The target was a DUF4166 domain-containing protein from Xanthomonadales.

Target sequence: MLQALHRSGGALGGQVALSTGTGPAGYIGRRLARRLGIPIDRARRGFRVDIVHDAETMQWRRRFDDGSELISVFRPVGRYPDGHWLESTGPARMKLAVELDDGGWRWRLRGVEVRGVPLPLFLFPRTDAYKRIEDGGRYRFAVAFSLFPFGELLRYEGALHAVPADAAVTDERVAS

Starting antibody Fv, numbered sequentially along its heavy (H:) and light (L:) chains: VH: EVTLKESGPALVKPTQTLTLTCTFSGFSLNTDLVGVGWIRQPPGKALEWLANIYKNDVKFYNPSLKNRLTISKDTSKNQVVLTMTNMDPVDTATYYCARLLHVSIDVWGQGTMVTVSS VL: DIQMTQSPSSLSASVGDRVTITCLASEDIFIYLAWYQQKPGKAPKLLIYAIVALQSGVPSRFSGSGSGTDYTLTISSLQPEDFATYYCQQNLPGYWTFGGGTKVEIK

Backbone model:
Amino acid sequence: MLQALHRSGGALGGQVALSTGTGPAGYIGRRLARRLGIPIDRARRGFRVDIVHDAETMQWRRRFDDGSELISVFRPVGRYPDGHWLESTGPARMKLAVELDDGGWRWRLRGVEVRGVPLPLFLFPRTDAYKRIEDGGRYRFAVAFSLFPFGELLRYEGALHAVPADAAVTDERVAS
Amino acid sequence: EVTLKESGPALVKPTQTLTLTCTFSGFSLNTDLVGVGWIRQPPGKALEWLANIYKNDVKFYNPSLKNRLTISKDTSKNQVVLTMTNMDPVDTATYYCARLLHVSIDVWGQGTMVTVSS
Amino acid sequence: DIQMTQSPSSLSASVGDRVTITCLASEDIFIYLAWYQQKPGKAPKLLIYAIVALQSGVPSRFSGSGSGTDYTLTISSLQPEDFATYYCQQNLPGYWTFGGGTKVEIK
């Protein structure tokens, strides 16, 4: 189902946990979250991903329950498993590959281009995005940003499930 | 221990080409996140970045000077070389080489004064 | 093309004073902001990188802060050895720019 959502479009929804690092990593993580529009003033938020596909691109519209959103446009090049995806976010263009890992898959950054100029990967924060099918039919995901020597700066993660495309984002706190 | 030392002529005539060598020890340019850069400082004035070099021959130049600058490396000798063409008296400065980590310039050489005059 | 405007260009202060130096970037530089100290006749020395991270061996009286385009170096209790010129620097991947410097004189 998740792979079908990537090919045909649809929506995923649920709750996410948000965290930053500590000390300097926390400071940088909060700046990164603000820059990306990720609302970290609560440790948990309602989260929805709308996936819209047209002839040339796939758009991921990530929305949080406070109305914040992050939109990425992905363009496929070639075919899975030999192809890759180009993601455009602002002035940056990123080449992403899919790697299979432990019953799931992982998006790996393979290249970065800013305003048409390719830049070496080792100069940028690492982004790690992972998805797998969790027991009980939920879709597990994690997105983490890290930068040596600080380690992890920012993470958001959770378990999602398919939702109707017109379902509203809700602030559903998990009973502990 | 990380060290860097600049060497080259103390005096250059206008229009000549300056060649400076940075000899370093205690680290390798074959490592991610590590580079060598050149910075200059005219007497009594602010620091000015010139060029960086990283592994795999990745290079960046100050845009206002890029047609005059060439940076290269010889990893077998632990050296980085900066060449600056068409020298002018306004290029009189102390020239530093330095180790770069991706978010900082963490170790600087002592600098070498280069005077450009007839 | 990123300009770094540093202020003040000079200041005088007494031992024990809290000293603040500011640096304004012409556009958002994310985390790529460092501070350097340079004493007369010496090479610069890294104090702070990534806006807030203190370099090893630098006294805890030095601190950095900032948001957006406005950045600050603070010396919480000025010492005689802090007589120097201070530079901010943006180090976004690609090309780098230094501020014009702030000369700190001890009364």
């Amino acid at each position: 189902m998740l792979q079908a959502l990537h090919r045909s479009g649809g929506a995923l929804g649920g709750q996410v946990a948000l965290s930053t690092g500590t000390g300097p990593a926390g400071y940088i993580g909060r700046r990164l979250a603000r820059r990306l529009g990720i609302p970290i003033d609560r440790a948990r938020r309602g989260f929805r991903v709308d996936i819209v596909h047209d002839a040339e691109t796939m758009q991921w519209r990530r929305r949080f329950d406070d109305g914040s959103e992050l939109i990425s446009v992905f363009r496929p090049v070639g075919r899975y498993p030999d192809g890759h995806w180009l993601e455009s976010t602002g002035p940056a263009r990123m080449k992403l590959a899919v790697e299979l890992d432990d019953g799931g898959w992982r998006w790996r950054l393979r290249g970065v281009e800013v305003r048409g100029v390719p830049l070496p990967l080792f100069l940028f924060p690492r982004t790690d995005a992972y998805k797998r099918i969790e027991d009980g039919g939920r879709y597990r995901f994690a997105v983490a940003f890290s930068l040596f020597p600080f380690g992890e700066l920012l993470r958001y993660e959770g378990a999602l499930h398919a939702v109707p495309a017109d379902a509203a984002v809700t602030d559903e706190r998990v009973a502990s | 221990e990380v060290t860097l030392k600049e060497s080259g002529p103390a005096l250059v005539k206008p229009t000549q080409t300056l060649t400076l060598t940075c000899t370093f020890s205690g680290f390798s340019l074959n490592t991610d996140l590590v580079g060598v850069g050149w910075i200059r400082q005219p007497p009594g004035k602010a620091l000015e970045w010139l060029a960086n070099i990283y592994k795999n021959d990745v290079k960046f130049y100050n845009p206002s000077l890029k047609n005059r600058l060439t940076i290269s490396k010889d990893t077998s000798k632990n050296q980085v070389v900066l060449t600056m063409t068409n020298m002018d008296p306004v290029d009189t400065a102390t020239y530093y080489c330095a180790r770069l980590l991706h978010v900082s310039i963490d170790v600087w050489g002592q600098g070498t004064m280069v005077t450009v005059s007839s | 093309d990123i300009q770094m405007t540093q202020s003040p260009s000079s200041l005088s202060a007494s031992v024990g004073d809290r000293v603040t130096i500011t640096c304004l970037a012409s556009e958002d530089i994310f985390i790529y902001l460092a501070w350097y100290q340079q004493k007369p006749g010496k090479a610069p020395k890294l104090l702070i990188y990534a806006i807030v991270a203190l370099q090893s061996g630098v006294p805890s009286r030095f601190s950095g802060s900032g948001s957006g385009t406005d950045y600050t170096l603070t010396i919480s209790s000025l010492q005689p050895e802090d007589f120097a010129t201070y530079y901010c620097q943006q180090n976004l991947p690609g090309y780098w720019t230094f501020g014009g410097g702030t000369k700190v004189e001890i009364k």

All structures and outcomes here are a computational model's predictions, not laboratory measurements.

## Mutant 1: L:Tyr32

The substitution L:p.Tyr32Lys replaced a CDR-L1 tyrosine that hydrogen-bonded to the backbone of target Leu123. Predicted binding was far weaker, so the starting design remained the baseline. The mutant could not be placed reliably on the target. A flexible, charged lysine was probably a poor substitute for a hydroxyl held on a rigid ring.

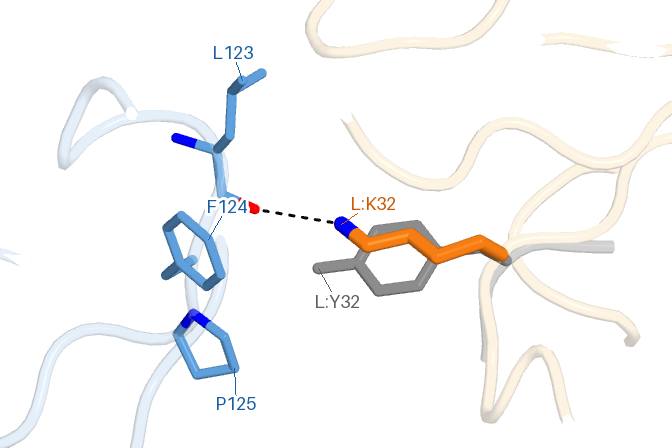
L:p.Tyr32Lys near target Leu123, Phe124 and Pro125, with the old side chain gray, the new one orange and target residues blue. Here and below, any dashes link polar atoms that lie close in one sampled model; the discussion ignores those that don't recur across predictions.

## Mutant 2: H:His102

In CDR-H3, H:p.His102Gly removed a histidine that touched target Leu147 and hydrogen-bonded to the backbone of target Phe148. The mutant came out ahead in the prediction and became the baseline. Glycine only grazed target Leu123, but neighbouring H:Val103 now rested against that leucine, while L:Gly66 lost its hydrogen bond to target Arg31. Removing bulk may have let the loop settle more comfortably.

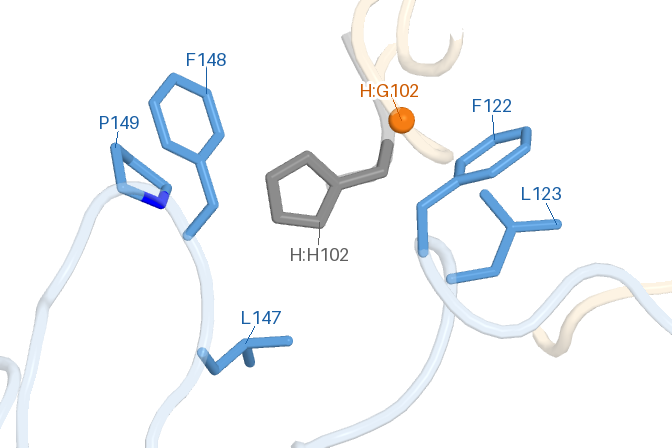
H:p.His102Gly with target Leu123, Leu147 and Phe148.

## Mutant 3: L:Ala50

L:p.Ala50Val enlarged a CDR-L2 alanine lying against target Phe150. This was a predicted loss, and alanine stayed. Valine kept that contact and reached target Ile28, and L:Gly66 regained its bond to target Arg31, so the contacts did not explain the result.

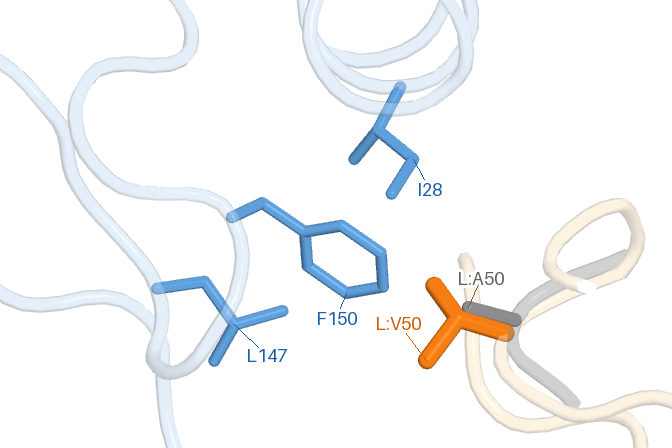
L:p.Ala50Val among target Ile28, Leu147 and Phe150.

## Mutant 4: L:Ile31

L:p.Ile31Gly removed the CDR-L1 side chain that met Ile28 in a target helix. The modelled interface deteriorated sharply, and the substitution was dropped. No dependable binding arrangement emerged. Glycine may have both uncovered a hydrophobic patch and loosened the loop.

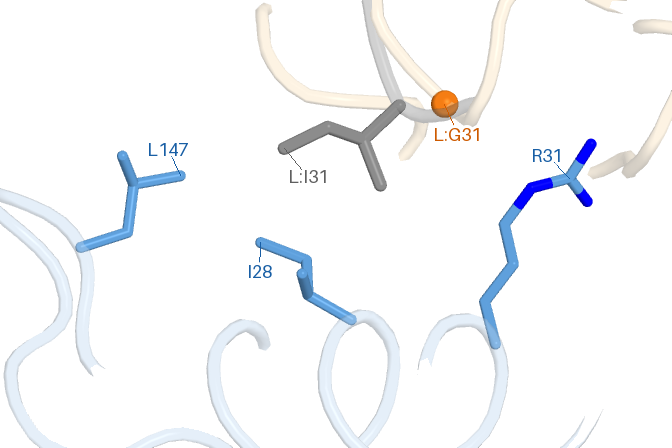
L:p.Ile31Gly overlaid on the baseline pose, near target Ile28, Arg31 and Leu147.

## Mutant 5: H:Asp32 and H:Phe60

H:p.Asp32Trp changed a CDR-H1 residue touching target Phe122, while H:p.Phe60Arg replaced a CDR-H2 ring lying on the target loop around Pro120. The pair was predicted to bind far worse and was discarded. Its position on the target was uncertain. Tryptophan's bulk or arginine's charge beside a nonpolar loop could each have been responsible.

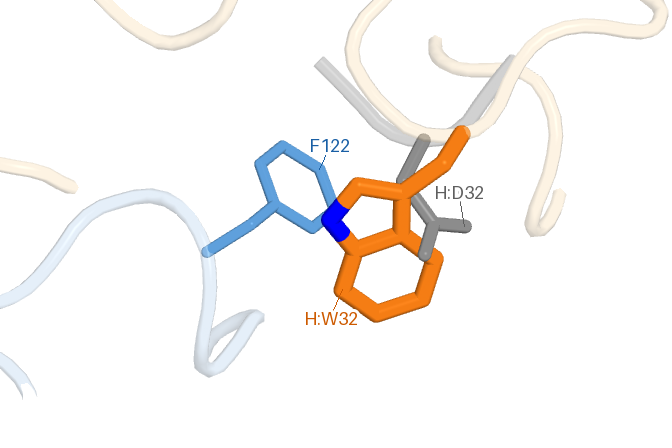
H:p.Asp32Trp overlaid on the baseline pose, beside target Phe122.

## Mutant 6: H:Leu33 and L:Phe30

H:p.Leu33Phe came with L:p.Phe30Leu. The CDR-H1 leucine had touched target Phe122 and Phe148; the CDR-L1 phenylalanine had met target Leu32 and Arg35, its backbone hydrogen-bonding to target Arg31. A large predicted loss left the baseline unchanged. Without a trustworthy model of the complex, crowding at the first site could not be distinguished from lost packing at the second.

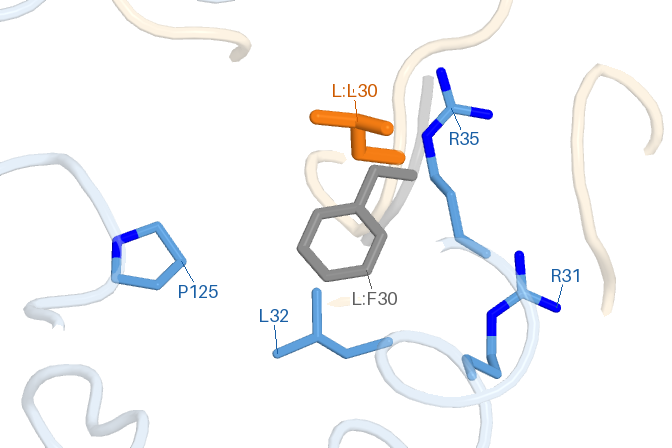
L:p.Phe30Leu with target Arg31, Leu32 and Arg35.

## Mutant 7: H:Leu33 and L:Ala53

H:p.Leu33Gly removed the same leucine from target Phe122 and Phe148, and L:p.Ala53Val enlarged a CDR-L2 alanine touching target Pro24 and Phe150. The mutant came out behind in the prediction and was not kept. Glycine hardly reached either ring, valine retained only the proline, and contacts from H:Asp32, L:Tyr49 and L:Ile51 were also lost. Thinner packing was a plausible cause, though neither substitution was isolated.

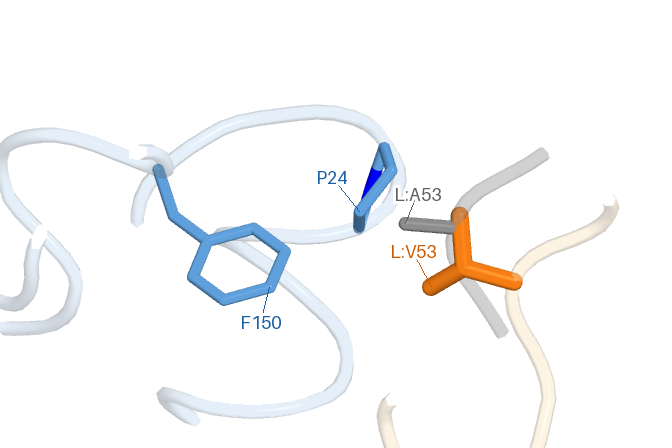
L:p.Ala53Val beside target Pro24 and Phe150.

## Mutant 8: H:Leu33 and H:Val103

H:p.Leu33Tyr again varied the leucine facing target Phe122 and Phe148, while H:p.Val103Ile extended the CDR-H3 valine on target Leu123. Predicted binding was stronger, and both entered the baseline. Each new residue kept its predecessor's partners. Among other shifts, H:Tyr54 replaced H:Phe60 on target Pro120, and L:Gly66 replaced L:Gly68 in hydrogen-bonding to target Arg31. One or both larger side chains may have covered the hydrophobic surface more fully.

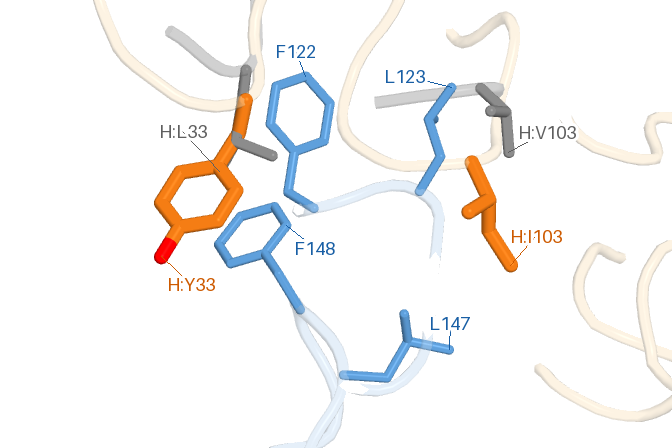
H:p.Leu33Tyr and H:p.Val103Ile with target Phe122, Leu123 and Phe148.

## Mutant 9: H:Gly102

H:p.Gly102Tyr placed a ring where glycine had only brushed target Phe122, Leu123 and Phe148. The modelled interface deteriorated, so glycine was retained. Tyrosine contacted target Leu123 and Leu147, but H:Ile103 lost its hold on the former. Together with the histidine comparison, this suggested that a ring here obstructed its neighbour's packing.

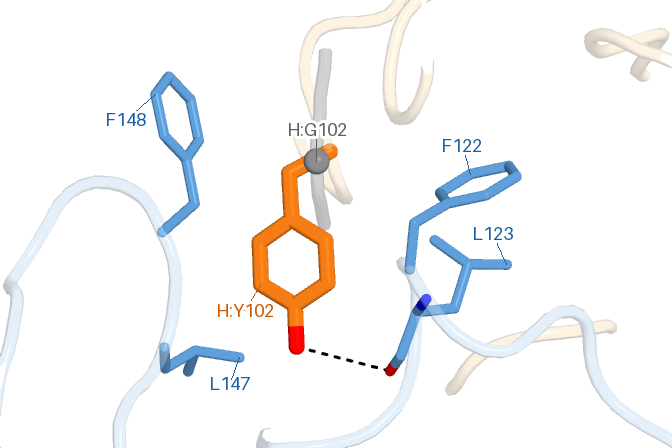
H:p.Gly102Tyr among target Phe122, Leu123, Leu147 and Phe148.

## Mutant 10: L:Tyr49

L:p.Tyr49Leu replaced a framework tyrosine resting on target Pro149 and Phe150. The mutant fell far behind in the prediction and was set aside. Leucine touched the same residues, and contacts elsewhere were both gained and lost, which hardly explained so large an effect. A flat aromatic face perhaps suited those two target rings better than a branched chain.

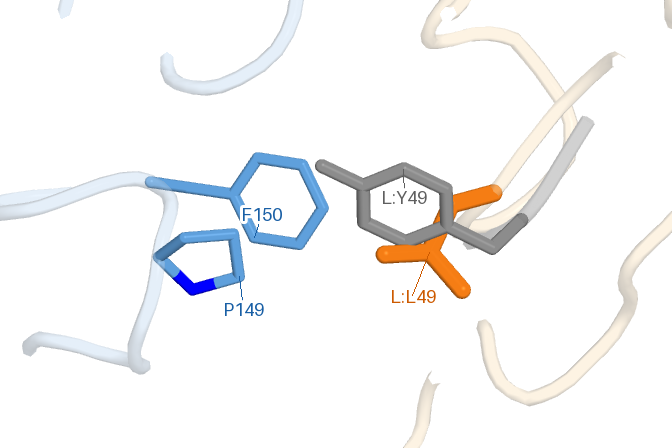
L:p.Tyr49Leu beside target Pro149 and Phe150.

## Mutant 11: H:Tyr54 and L:Ala53

H:p.Tyr54Gln replaced a CDR-H2 ring touching target Pro120 and Phe122, and L:p.Ala53Ser added a hydroxyl to the alanine against target Phe150. Predicted binding was weaker, and neither was kept. Glutamine held the proline but lost target Phe122, while serine preserved alanine's contact. Lost aromatic packing, added polarity or both may have mattered.

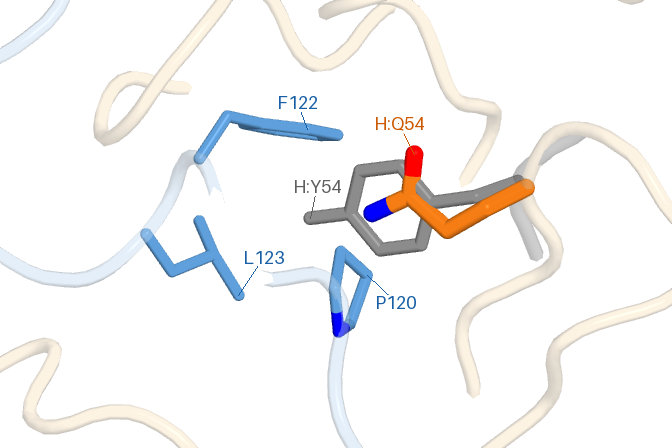
H:p.Tyr54Gln with target Pro120, Phe122 and Leu123.

## Mutant 12: H:Leu101 and L:Tyr49

H:p.Leu101Phe enlarged a CDR-H3 residue on target Phe148, while L:p.Tyr49Phe removed the hydroxyl from the ring on target Pro149 and Phe150. Predicted binding was essentially unchanged, and the baseline stood. Both positions kept their partners, and H:Ile103 additionally reached target Leu147. Set against the leucine result, this suggested that the ring of L:Tyr49 mattered more than its hydroxyl, although the two substitutions could have offset each other.

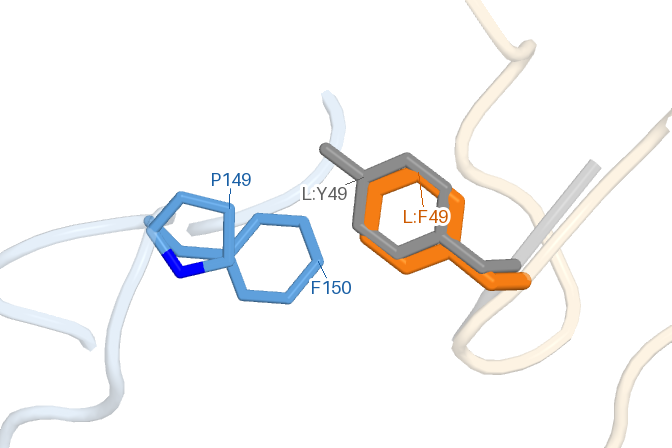
L:p.Tyr49Phe beside target Pro149 and Phe150.

## Mutant 13: L:Ile31 and L:Ile51

L:p.Ile31Met and L:p.Ile51Trp changed two helix-facing isoleucines, the first touching target Ile28 and Arg31, the second target Tyr27 and Arg31. The predicted loss was large, and both isoleucines stayed. No reliable complex was obtained. Tryptophan may have been too bulky, or methionine too flexible, for this surface.

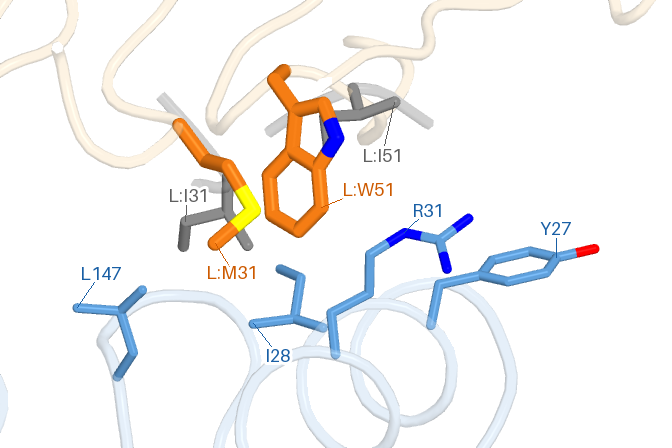
L:p.Ile31Met and L:p.Ile51Trp near target Tyr27, Ile28 and Arg31.

## Mutant 14: H:Tyr54 and L:Phe30

H:p.Tyr54Gln again removed the ring from target Pro120 and Phe122, now alongside L:p.Phe30Tyr at the residue contacting target Arg31, Leu32 and Arg35. This mutant was predicted to bind much worse and was dropped. Glutamine kept only target Phe122, and H:Val58 also lost target Pro120. The new tyrosine retained phenylalanine's contacts and added a hydrogen bond to the backbone of target Leu32. The steeper loss than in mutant 11 cast suspicion on this tyrosine, although its contacts offered no explanation.

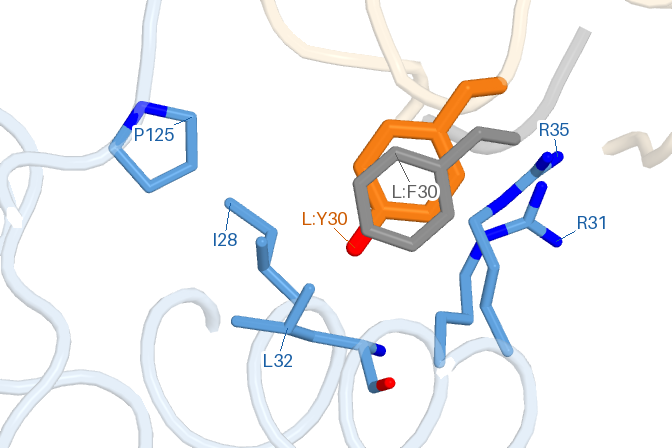
L:p.Phe30Tyr with target Arg31, Leu32 and Arg35.

## Mutant 15: H:Ile103

H:p.Ile103Arg introduced a charge where isoleucine had lain against target Leu123. The modelled interface deteriorated greatly, so isoleucine remained. Arginine still touched that leucine and hydrogen-bonded to its backbone, but L:Tyr32 lost its own bond there. Arginine may have displaced the tyrosine while bringing charge into nonpolar surroundings.

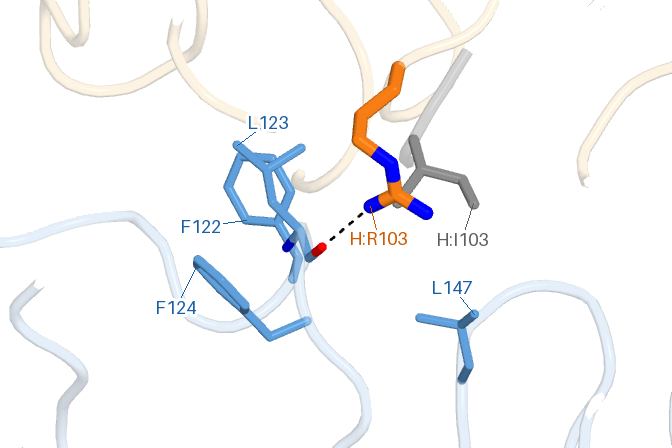
H:p.Ile103Arg among target Phe122, Leu123, Phe124 and Leu147.

## Mutant 16: H:Val58 and L:Gly94

H:p.Val58Asn changed a CDR-H2 valine on target Pro120, and L:p.Gly94Pro replaced a CDR-L3 glycine that scarcely reached target Leu119. The pair gave a predicted gain and joined the baseline. Asparagine kept valine's contact and hydrogen-bonded to the backbone of target Pro118. The new proline met target Val114, Val117 and Leu119, and L:Pro93 also reached that leucine. The added bond, broader packing or a stiffer loop could each have contributed.

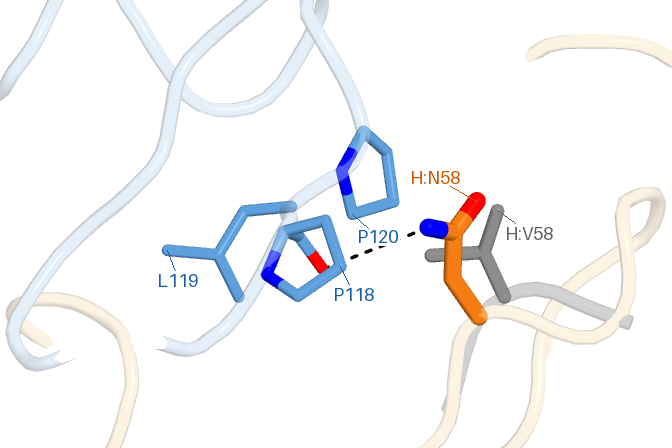
H:p.Val58Asn beside target Pro118, Leu119 and Pro120.

## What the predictions favored

Mutant 16 was the best design overall, with a confidently modelled interface and far stronger predicted binding than the start. It carried H:p.Leu33Tyr, H:p.Val58Asn, H:p.His102Gly, H:p.Val103Ile and L:p.Gly94Pro.

Its sequence: VH: EVTLKESGPALVKPTQTLTLTCTFSGFSLNTDYVGVGWIRQPPGKALEWLANIYKNDNKFYNPSLKNRLTISKDTSKNQVVLTMTNMDPVDTATYYCARLLGISIDVWGQGTMVTVSS VL: DIQMTQSPSSLSASVGDRVTITCLASEDIFIYLAWYQQKPGKAPKLLIYAIVALQSGVPSRFSGSGSGTDYTLTISSLQPEDFATYYCQQNLPPYWTFGGGTKVEIK

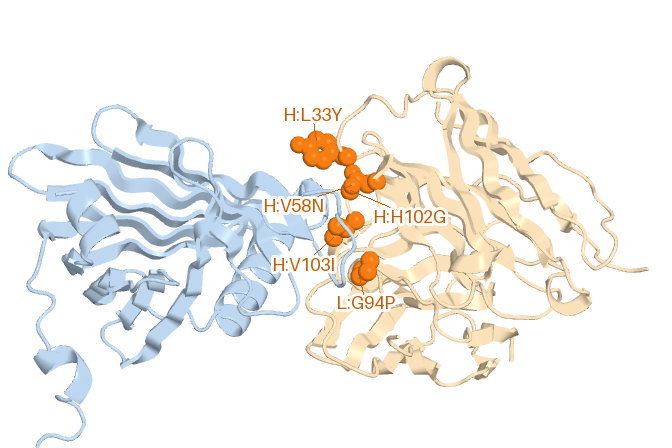
The whole final complex, with the target pale blue, the binder pale orange and side chains differing from the start as orange spheres.

The predictions favored closely fitted, mostly nonpolar coverage. Aromatic H:Tyr33, H:Tyr54 and H:Phe60 lay along the target's Val117 to Phe122 stretch, with L:Pro93 and L:Pro94 extending the packing. Target Leu123 was best served by aliphatic H:Ile103 next to tiny H:Gly102. Useful polar groups appeared to be those meeting the target backbone, as at L:Tyr32 and possibly H:Asn58.

Against the target's Tyr27 to Arg35 helix, the preferred set was L:Phe30, L:Ile31 and L:Ile51, accompanied by an untested salt bridge from L:Asp28 to target Arg35. Around target Phe150, the predictions favored a ring at L:49 and alanine at L:50, and less certainly at L:53.

They disfavored positive charge at L:32 or H:103, rings at H:102, and removal of the L:Ile31 side chain or the L:Tyr49 ring. Extra contacts alone did not ensure stronger predicted binding, particularly when a neighbour lost its own.